Fitting a nanobody to a charged helical surface

This site on a carboxymuconolactone decarboxylase-like protein from Bacillota poses a mixed chemical problem. Its helices present lysines, an arginine and acidic residues alongside histidines and nonpolar side chains. A binder has to cover the nonpolar surface without stranding charged groups away from water or a partner.

Target sequence: MSYIDERKENGEMNKELVKSAPEIMKAFGDLHAEYTKESATTLVEKEMVALGISITIKCIPCMLAHITSFKKAGGTREQLVDVIKTCILMNGGPGTAYGAKALKMYDELD

Starting nanobody: EVQLVESGGGLVQPGGSLRLSCAASGSIFSINWMAWYRQAPGKGRELVAGISSDGSTDYADSVKGRFTISRDNAKNTLYLQMNSLRPEDTAVYYCAFLDEKTDYIFDRLYWGQGTLVTVSS

Computed backbone of the complex, before any changes:
Amino acid sequence: MSYIDERKENGEMNKELVKSAPEIMKAFGDLHAEYTKESATTLVEKEMVALGISITIKCIPCMLAHITSFKKAGGTREQLVDVIKTCILMNGGPGTAYGAKALKMYDELD
Amino acid sequence: EVQLVESGGGLVQPGGSLRLSCAASGSIFSINWMAWYRQAPGKGRELVAGISSDGSTDYADSVKGRFTISRDNAKNTLYLQMNSLRPEDTAVYYCAFLDEKTDYIFDRLYWGQGTLVTVSS
Repeated sequence: MSYIDERKENGEMNKELVKSAPEIMKAFGDLHAEYTKESATTLVEKEMVALGISITIKCIPCMLAHITSFKKAGGTREQLVDVIKTCILMNGGPGTAYGAKALKMYDELD
Repeated sequence: EVQLVESGGGLVQPGGSLRLSCAASGSIFSINWMAWYRQAPGKGRELVAGISSDGSTDYADSVKGRFTISRDNAKNTLYLQMNSLRPEDTAVYYCAFLDEKTDYIFDRLYWGQGTLVTVSS
């Protein structure tokens, strides 16, 4: 199953969660909207931090979402590689394993 | 910012009918799903009916056959026809629009401010 297909499947599962728990999921969406507002960091910089966290906690759905947002914001493959270097420094082997997945997501996702 | 405004609530006798409307304004990306929820005093919001952009619908068992959801995609307007109303239908009714984005985790759910429906004998 491609990462494109996995992202779509995650979206369908998330939609069912929204329908079932609408109040908390609205609050979560609003939190994210606040996160994307203009601030001291650009959206690309924010997504680089989010990717470092997502790789570190080994959250594949988070990585799929944040790679998508990162690319849409204009994030480059070279910037992602630099995020992965930090993950390797801080996490070792898991940084390589999940960093490699993030790089594949970047190359595969639109 | 998206704003939703409900209308059509009121006081009605058991067996009566009401038609709720919900209109959206503001910057919308892609609304895939619209729904009505209701909240009785002391309870959480429960799904009453939902409708997807392809027209497929979902109803709570308690309202099947009595309520009909519909949408006007051109105007981003949602409707709920409520027939054969019962006292247990008494609640604040909220419309909800899900603005779906390609990241799939951070979709935006918007709520209206609610319209009160009271069914009283």

All structures and outcomes here are computed predictions, and none has been checked by experiment. Numbering runs sequentially along each chain rather than following an antibody scheme. Each round makes a mutation in the incumbent, the best nanobody so far, and compares the result with it.

1. Q: F106, in the binder's CDR3 loop, rests against target F28, H32 and H66. Would you keep the F106Y variant or drop it?

A: Keep it; predicted binding improves. Tyrosine holds the same contacts and adds a hydrogen bond to target H66. The likely benefit is a polar partner for the histidine at no cost in ring packing. F106Y becomes the incumbent.

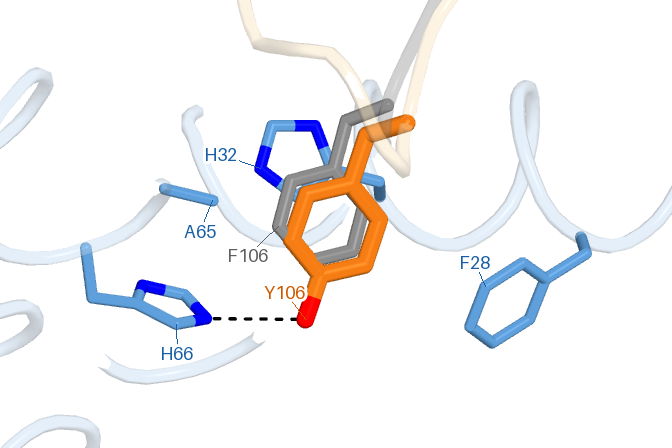
F106Y beside target F28, H32, A65 and H66, with the old side chain in gray, the new one in orange and target residues in blue. Throughout, dashed lines are the polar contacts of just the one model drawn; some don't hold up in repeat predictions, and the text doesn't count them.

2. Q: R108 in CDR3 forms a salt bridge with target D30 and lies against G29 and A33. True or false: R108T would cost the binder some of its predicted binding?

A: True, and the predicted loss is large. Threonine only grazes target V18, M25 and K26. Binder L109 loses its contact with target K26, although the backbone of binder I105 gains a hydrogen bond to target N14. A short, neutral side chain probably cannot replace arginine's reach and charge. R108 stays.

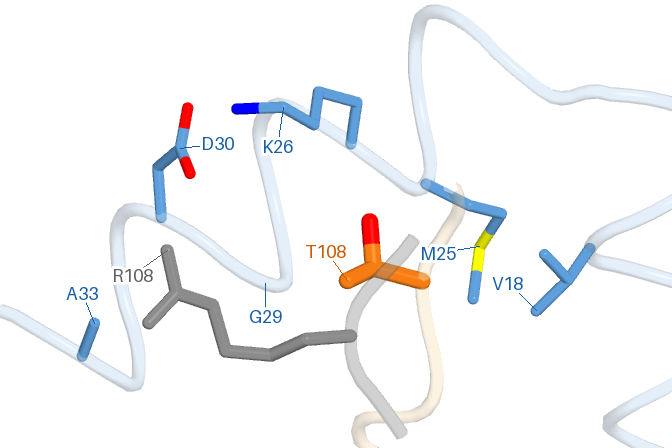
R108T with target V18, M25, K26, G29, D30 and A33.

3. Q: Binder Y106 touches target F28, H32 and H66 and hydrogen-bonds to H66. What is the impact of Y106Q on predicted binding strength?

A: Predicted strength falls sharply. Glutamine keeps the H32 contact and hydrogen-bonds to target S69, but leaves F28 and H66. Binder D103 and Y104 pick up contacts nearby, yet these apparently do not make up for the change. Tyrosine stays.

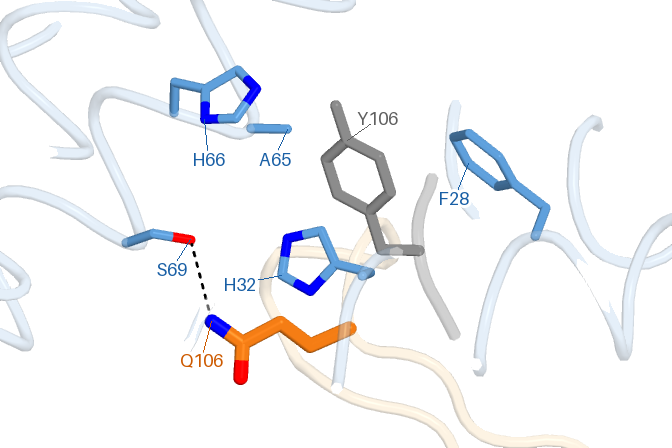
Y106Q with target F28, H32, A65, H66 and S69.

4. Q: The same tyrosine spans target F28, H32 and H66. Would you keep the Y106S variant or drop it?

A: Either way; predicted binding hardly shifts, so the incumbent stands. Serine merely brushes target H32. Binder T102 now meets target R7 and binder D103 meets target T68, while binder E100 comes close to the like charge of target E12. Rearrangement may offer some compensation, but the contacts do not really explain why losing the ring costs so little.

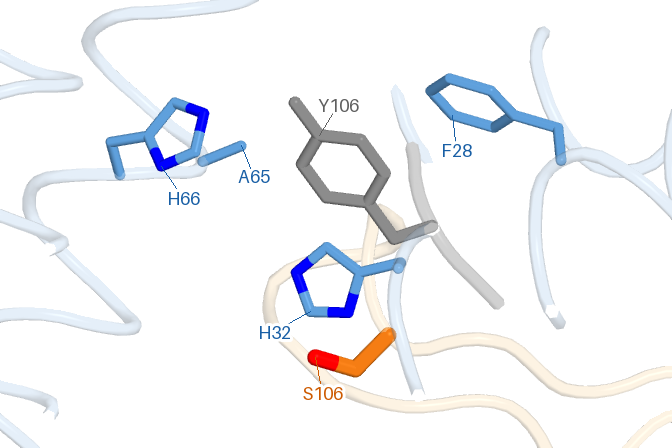
Y106S with target F28, H32, A65 and H66.

5. Q: Binder Y106 offers a ring to target F28 and H32 and a hydrogen bond to H66. True or false: Y106R would weaken predicted binding?

A: True; much of the predicted binding is lost. Arginine retains only the H32 contact. Binder Y104 leaves target R7 for N14 and the backbone of P61, and binder D103 meets target T68. A long, charged side chain seems poorly suited to this aromatic patch, and the mutation is dropped.

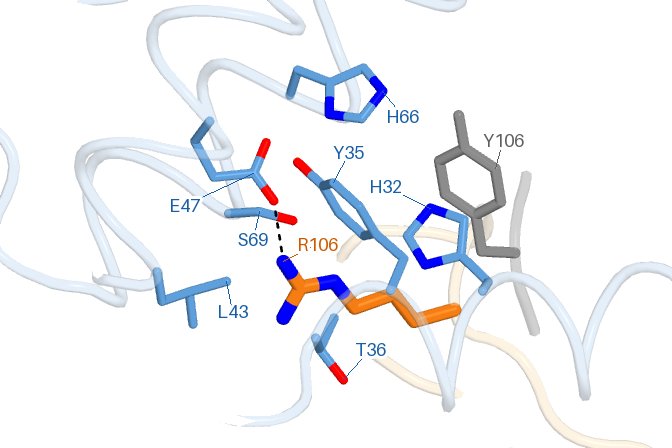
Y106R with target H32, Y35, T36, L43, E47, H66 and S69.

6. Q: Y104 in CDR3 leans on target R7 and G11. How does Y104K affect predicted binding strength?

A: Predicted strength decreases. Lysine keeps the G11 contact but loses R7, despite new hydrogen bonds from its backbone to target N14 and from binder N32 to target K15. A positive charge near the target's arginine may be unwelcome. The incumbent is unchanged.

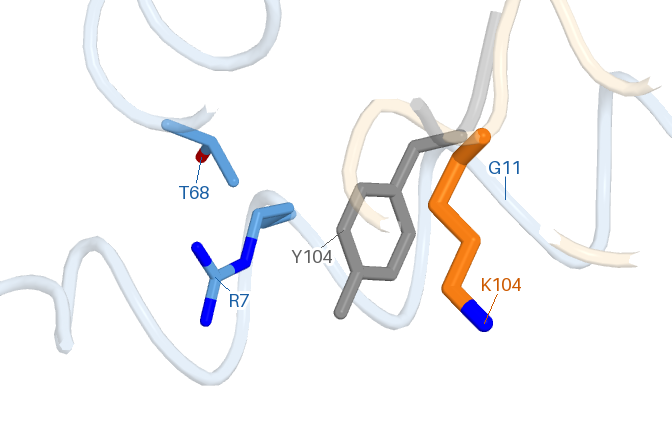
Y104K with target R7, G11 and T68.

7. Q: Binder Y104 still lies against target R7 and G11. Would you keep the Y104G variant or drop it?

A: Keep it; predicted binding improves greatly. Glycine itself only skims target R7, N10, G11 and N14, but its neighbors gain. The backbone of binder T102 hydrogen-bonds to target R7, binder D103 meets target T68, and binder Y106 reaches target A65. Removing the side chain probably lets the loop settle closer, perhaps helped by glycine's wider range of backbone angles. The incumbent is now Y104G/F106Y.

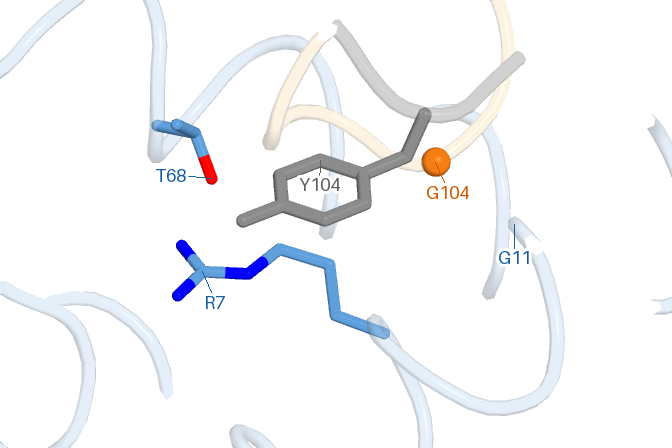
Y104G with target R7, G11 and T68.

8. Q: Binder G104 makes only light contact with target R7, N10, G11 and N14. True or false: G104S would cost some predicted binding?

A: True, predicted binding is lost. Serine sits against target R7 and N10 and hydrogen-bonds to the R7 backbone. However, binder Y106 loses target A65, and binder L47 loses target K19. Even a small side chain seems to disturb how the binder seats, so a local gain can accompany an overall loss. Glycine stays.

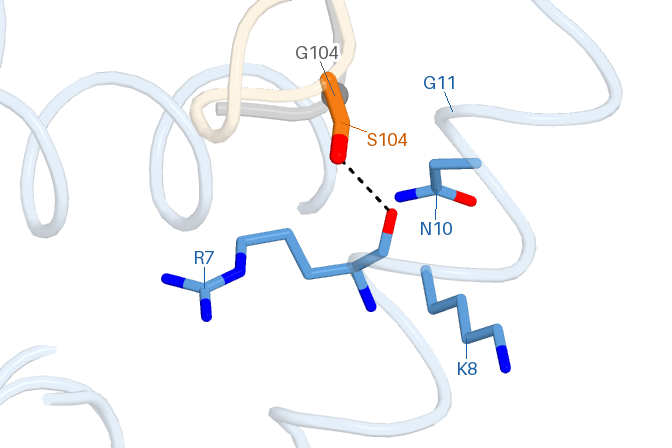
G104S with target R7, K8, N10 and G11.

9. Q: Binder Y106 now contacts target F28, H32, A65 and H66, with its hydrogen bond to H66 intact. What does Y106P do to predicted binding strength?

A: Predicted strength drops steeply. No reliable bound arrangement emerges, so new contacts cannot be described. Proline removes the aromatic ring, lacks a backbone NH and restricts the chain, any of which could upset the loop. It is not carried forward.

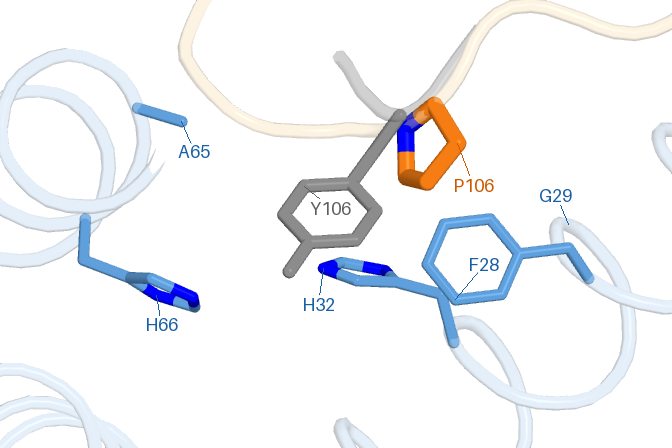
Y106P with target F28, G29, H32, A65 and H66.

10. Q: L98 in CDR3 lies against target K15. Would you keep the L98Q variant or drop it?

A: Drop it; predicted binding suffers badly. Glutamine still touches K15, but binder W33 loses that lysine, binder L47 loses target K19, and binder R108 loses target A33. Lysine has a hydrocarbon stem beneath its charged tip. Leucine probably suits that stem better than a polar amide does, and may steady the surrounding interface.

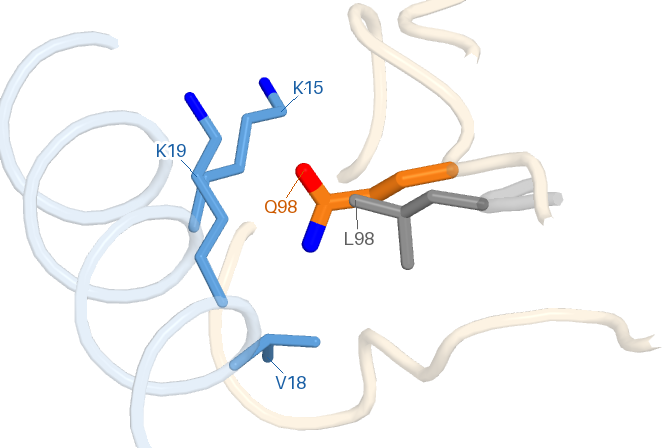
L98Q with target K15, V18 and K19.

11. Q: I31 in CDR1 has no persistent contact with the target. True or false: I31E would reduce predicted binding?

A: False; the design gains predicted binding. Glutamate has no persistent contact either. Elsewhere, binder Y37 hydrogen-bonds to the backbone of target V18 and binder L98 reaches V18, while binder E100 loses packing against target K15. Long-range attraction to the target's lysines is possible, but the contacts do not establish a cause. The incumbent becomes I31E/Y104G/F106Y.

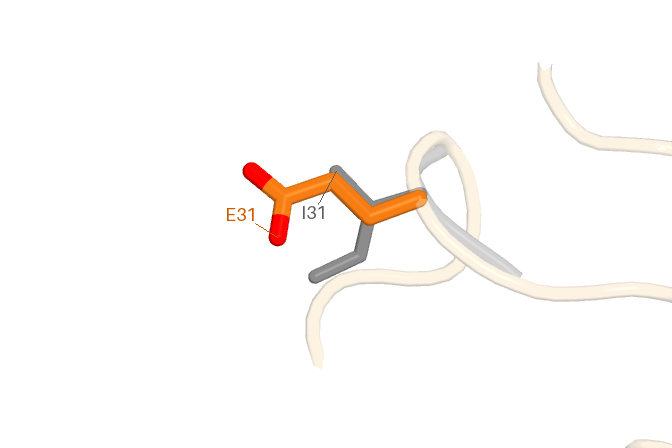
I31E, with no target residue close enough to be drawn.

12. Q: Binder Y106 continues to touch target F28, H32, A65 and H66. What is the impact of Y106T on predicted binding strength?

A: Predicted strength decreases greatly. Threonine touches only H32, and the hydrogen bond to H66 is gone. Its hydroxyl presumably sits too near the backbone to stand in for tyrosine's, and its branched shape may also suit the loop poorly. Tyrosine is retained.

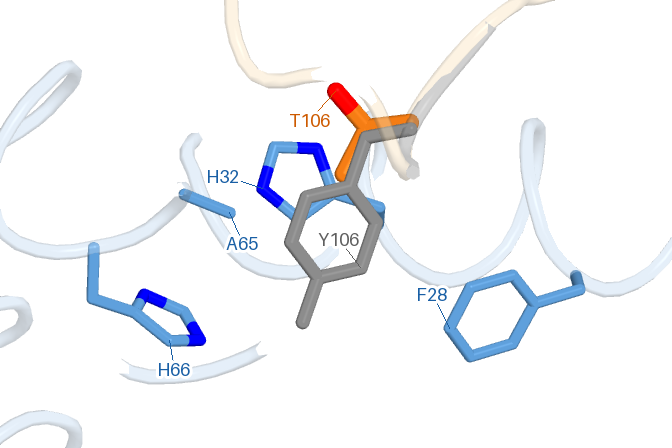
Y106T with target F28, H32, A65 and H66.

13. Q: Binder R108 pairs with target D30 and touches A33. Would you keep the R108F variant or drop it?

A: Drop it; predicted binding is far weaker. Phenylalanine lies on target G29 and D30 but cannot form a salt bridge. Binder L47 and D58 both lose target K19, binder Y37 shifts its hydrogen bond from the target's V18 backbone to that of K19, and binder D107 gains one to target N14. Together with R108T, this suggests that the charge pair matters and bulk cannot replace it.

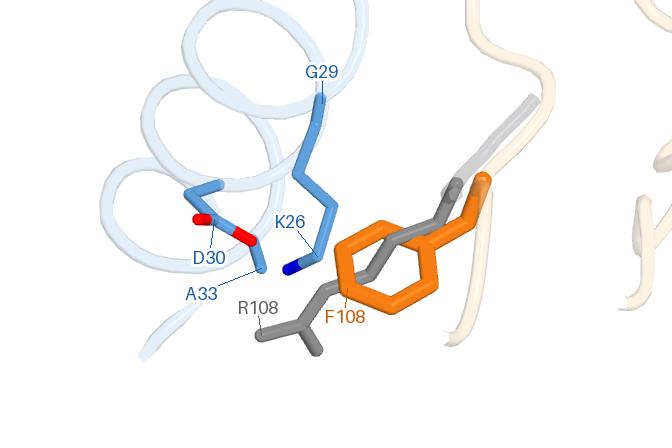
R108F with target K26, G29, D30 and A33.

14. Q: In the I31E/Y104G/F106Y incumbent, Y106 covers target F28, H32, A65 and H66. True or false: Y106S would cost this design some predicted binding?

A: True, predicted binding declines, and tyrosine stays. Serine contacts only H32. Binder Y37 and L98 lose target V18, with Y37 bonding to the K19 backbone instead, and binder E100 regains packing against target K15. This mutation was about neutral in round 4, so the ring may matter more once it also reaches A65. Both I31E and Y104G have arrived since then, and neither can be singled out as the cause.

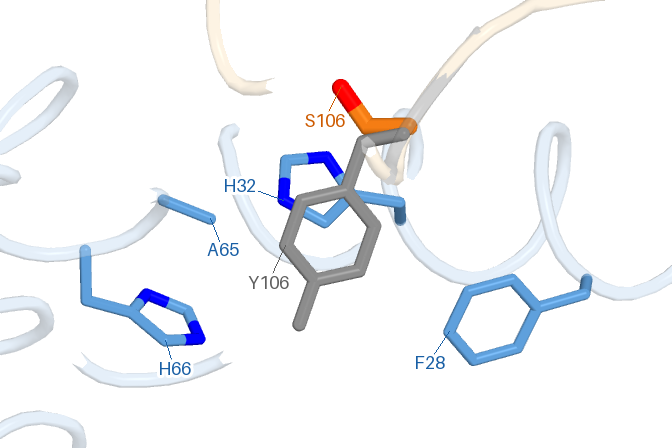
Y106S in the I31E/Y104G background, with target F28, H32, A65 and H66.

15. Q: L109 in CDR3 nestles against target V18, P22 and K26. How does L109Q affect predicted binding strength?

A: Predicted strength decreases. Glutamine keeps V18 and K26 but trades packing on P22 for a hydrogen bond to its backbone. Binder Y37 also loses its bond to target V18. Valine, proline and a lysine stem make a largely nonpolar surface, which probably favors leucine. L109 stays.

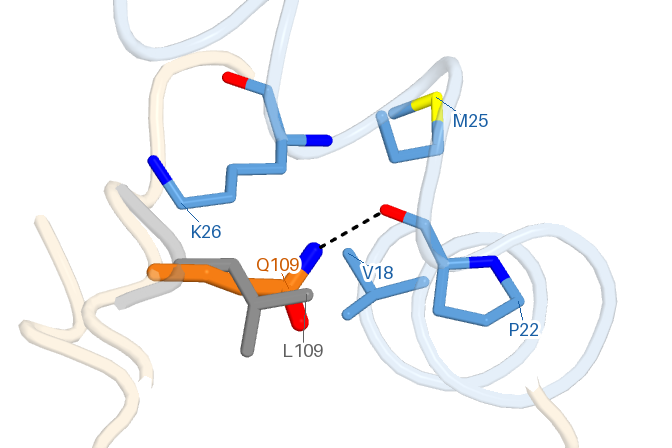
L109Q with target V18, P22, M25 and K26.

16. Q: I105 in CDR3 touches target P61 and A65. Would you keep the I105L variant or drop it?

A: Either way; predicted binding is about the same. Leucine keeps A65, loses P61 and gains a backbone hydrogen bond to target N14. The spot seems to accept either nonpolar shape. With no clear gain, isoleucine stays.

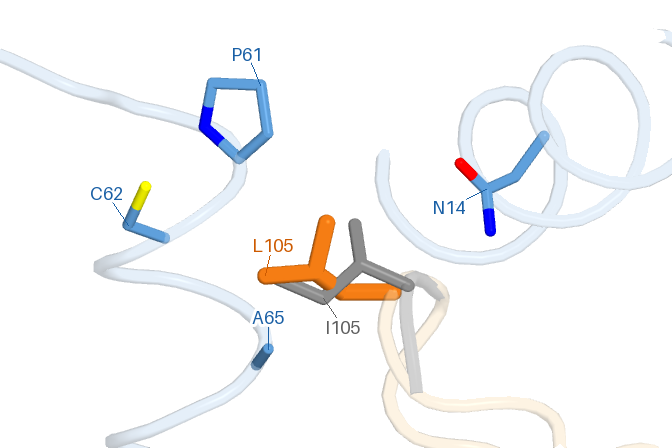
I105L with target N14, P61, C62 and A65.

The best design overall is I31E/Y104G/F106Y. It is predicted to bind far better than the starting nanobody, and its interface is modelled with confidence.

Final sequence: EVQLVESGGGLVQPGGSLRLSCAASGSIFSENWMAWYRQAPGKGRELVAGISSDGSTDYADSVKGRFTISRDNAKNTLYLQMNSLRPEDTAVYYCAFLDEKTDGIYDRLYWGQGTLVTVSS

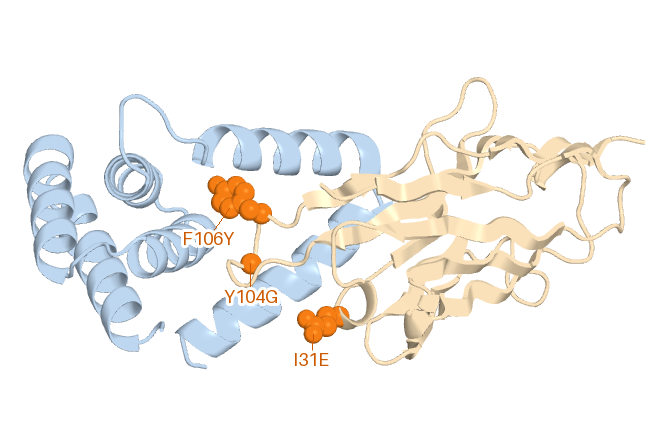
The whole final complex, with the target in pale blue, the binder in pale orange and side chains that differ from the start as orange spheres.

The predictions favor a binder whose CDR3 fits closely against the helices. Position 106 does best with tyrosine, which covers target F28, H32, A65 and H66 and hydrogen-bonds to H66. Position 104 does best with glycine, whose backbone hydrogen-bonds to that of target G11 in the final model. Position 108 favors arginine opposite target D30. Leucines at 98 and 109 suit the nonpolar surface of target V18, P22 and the stems of K15 and K26, while 105 accepts isoleucine or leucine beside target A65. Glutamate at 31 is favored for reasons that remain uncertain.

Other modelled contacts support this core, though the residues making them are never mutated here. Binder E100 and D58 form salt bridges with target K15 and K19, and binder W33 lies against both lysines. Framework residues Y37, R45, L47 and W111 line the target stretch from V18 to K26.

The predictions argue against adding a side chain at 104, giving up the ring at 106, removing the charge at 108, or putting glutamine in place of either leucine. They also caution against judging a mutation by a new hydrogen bond alone, since several variants gain one and still lose predicted binding.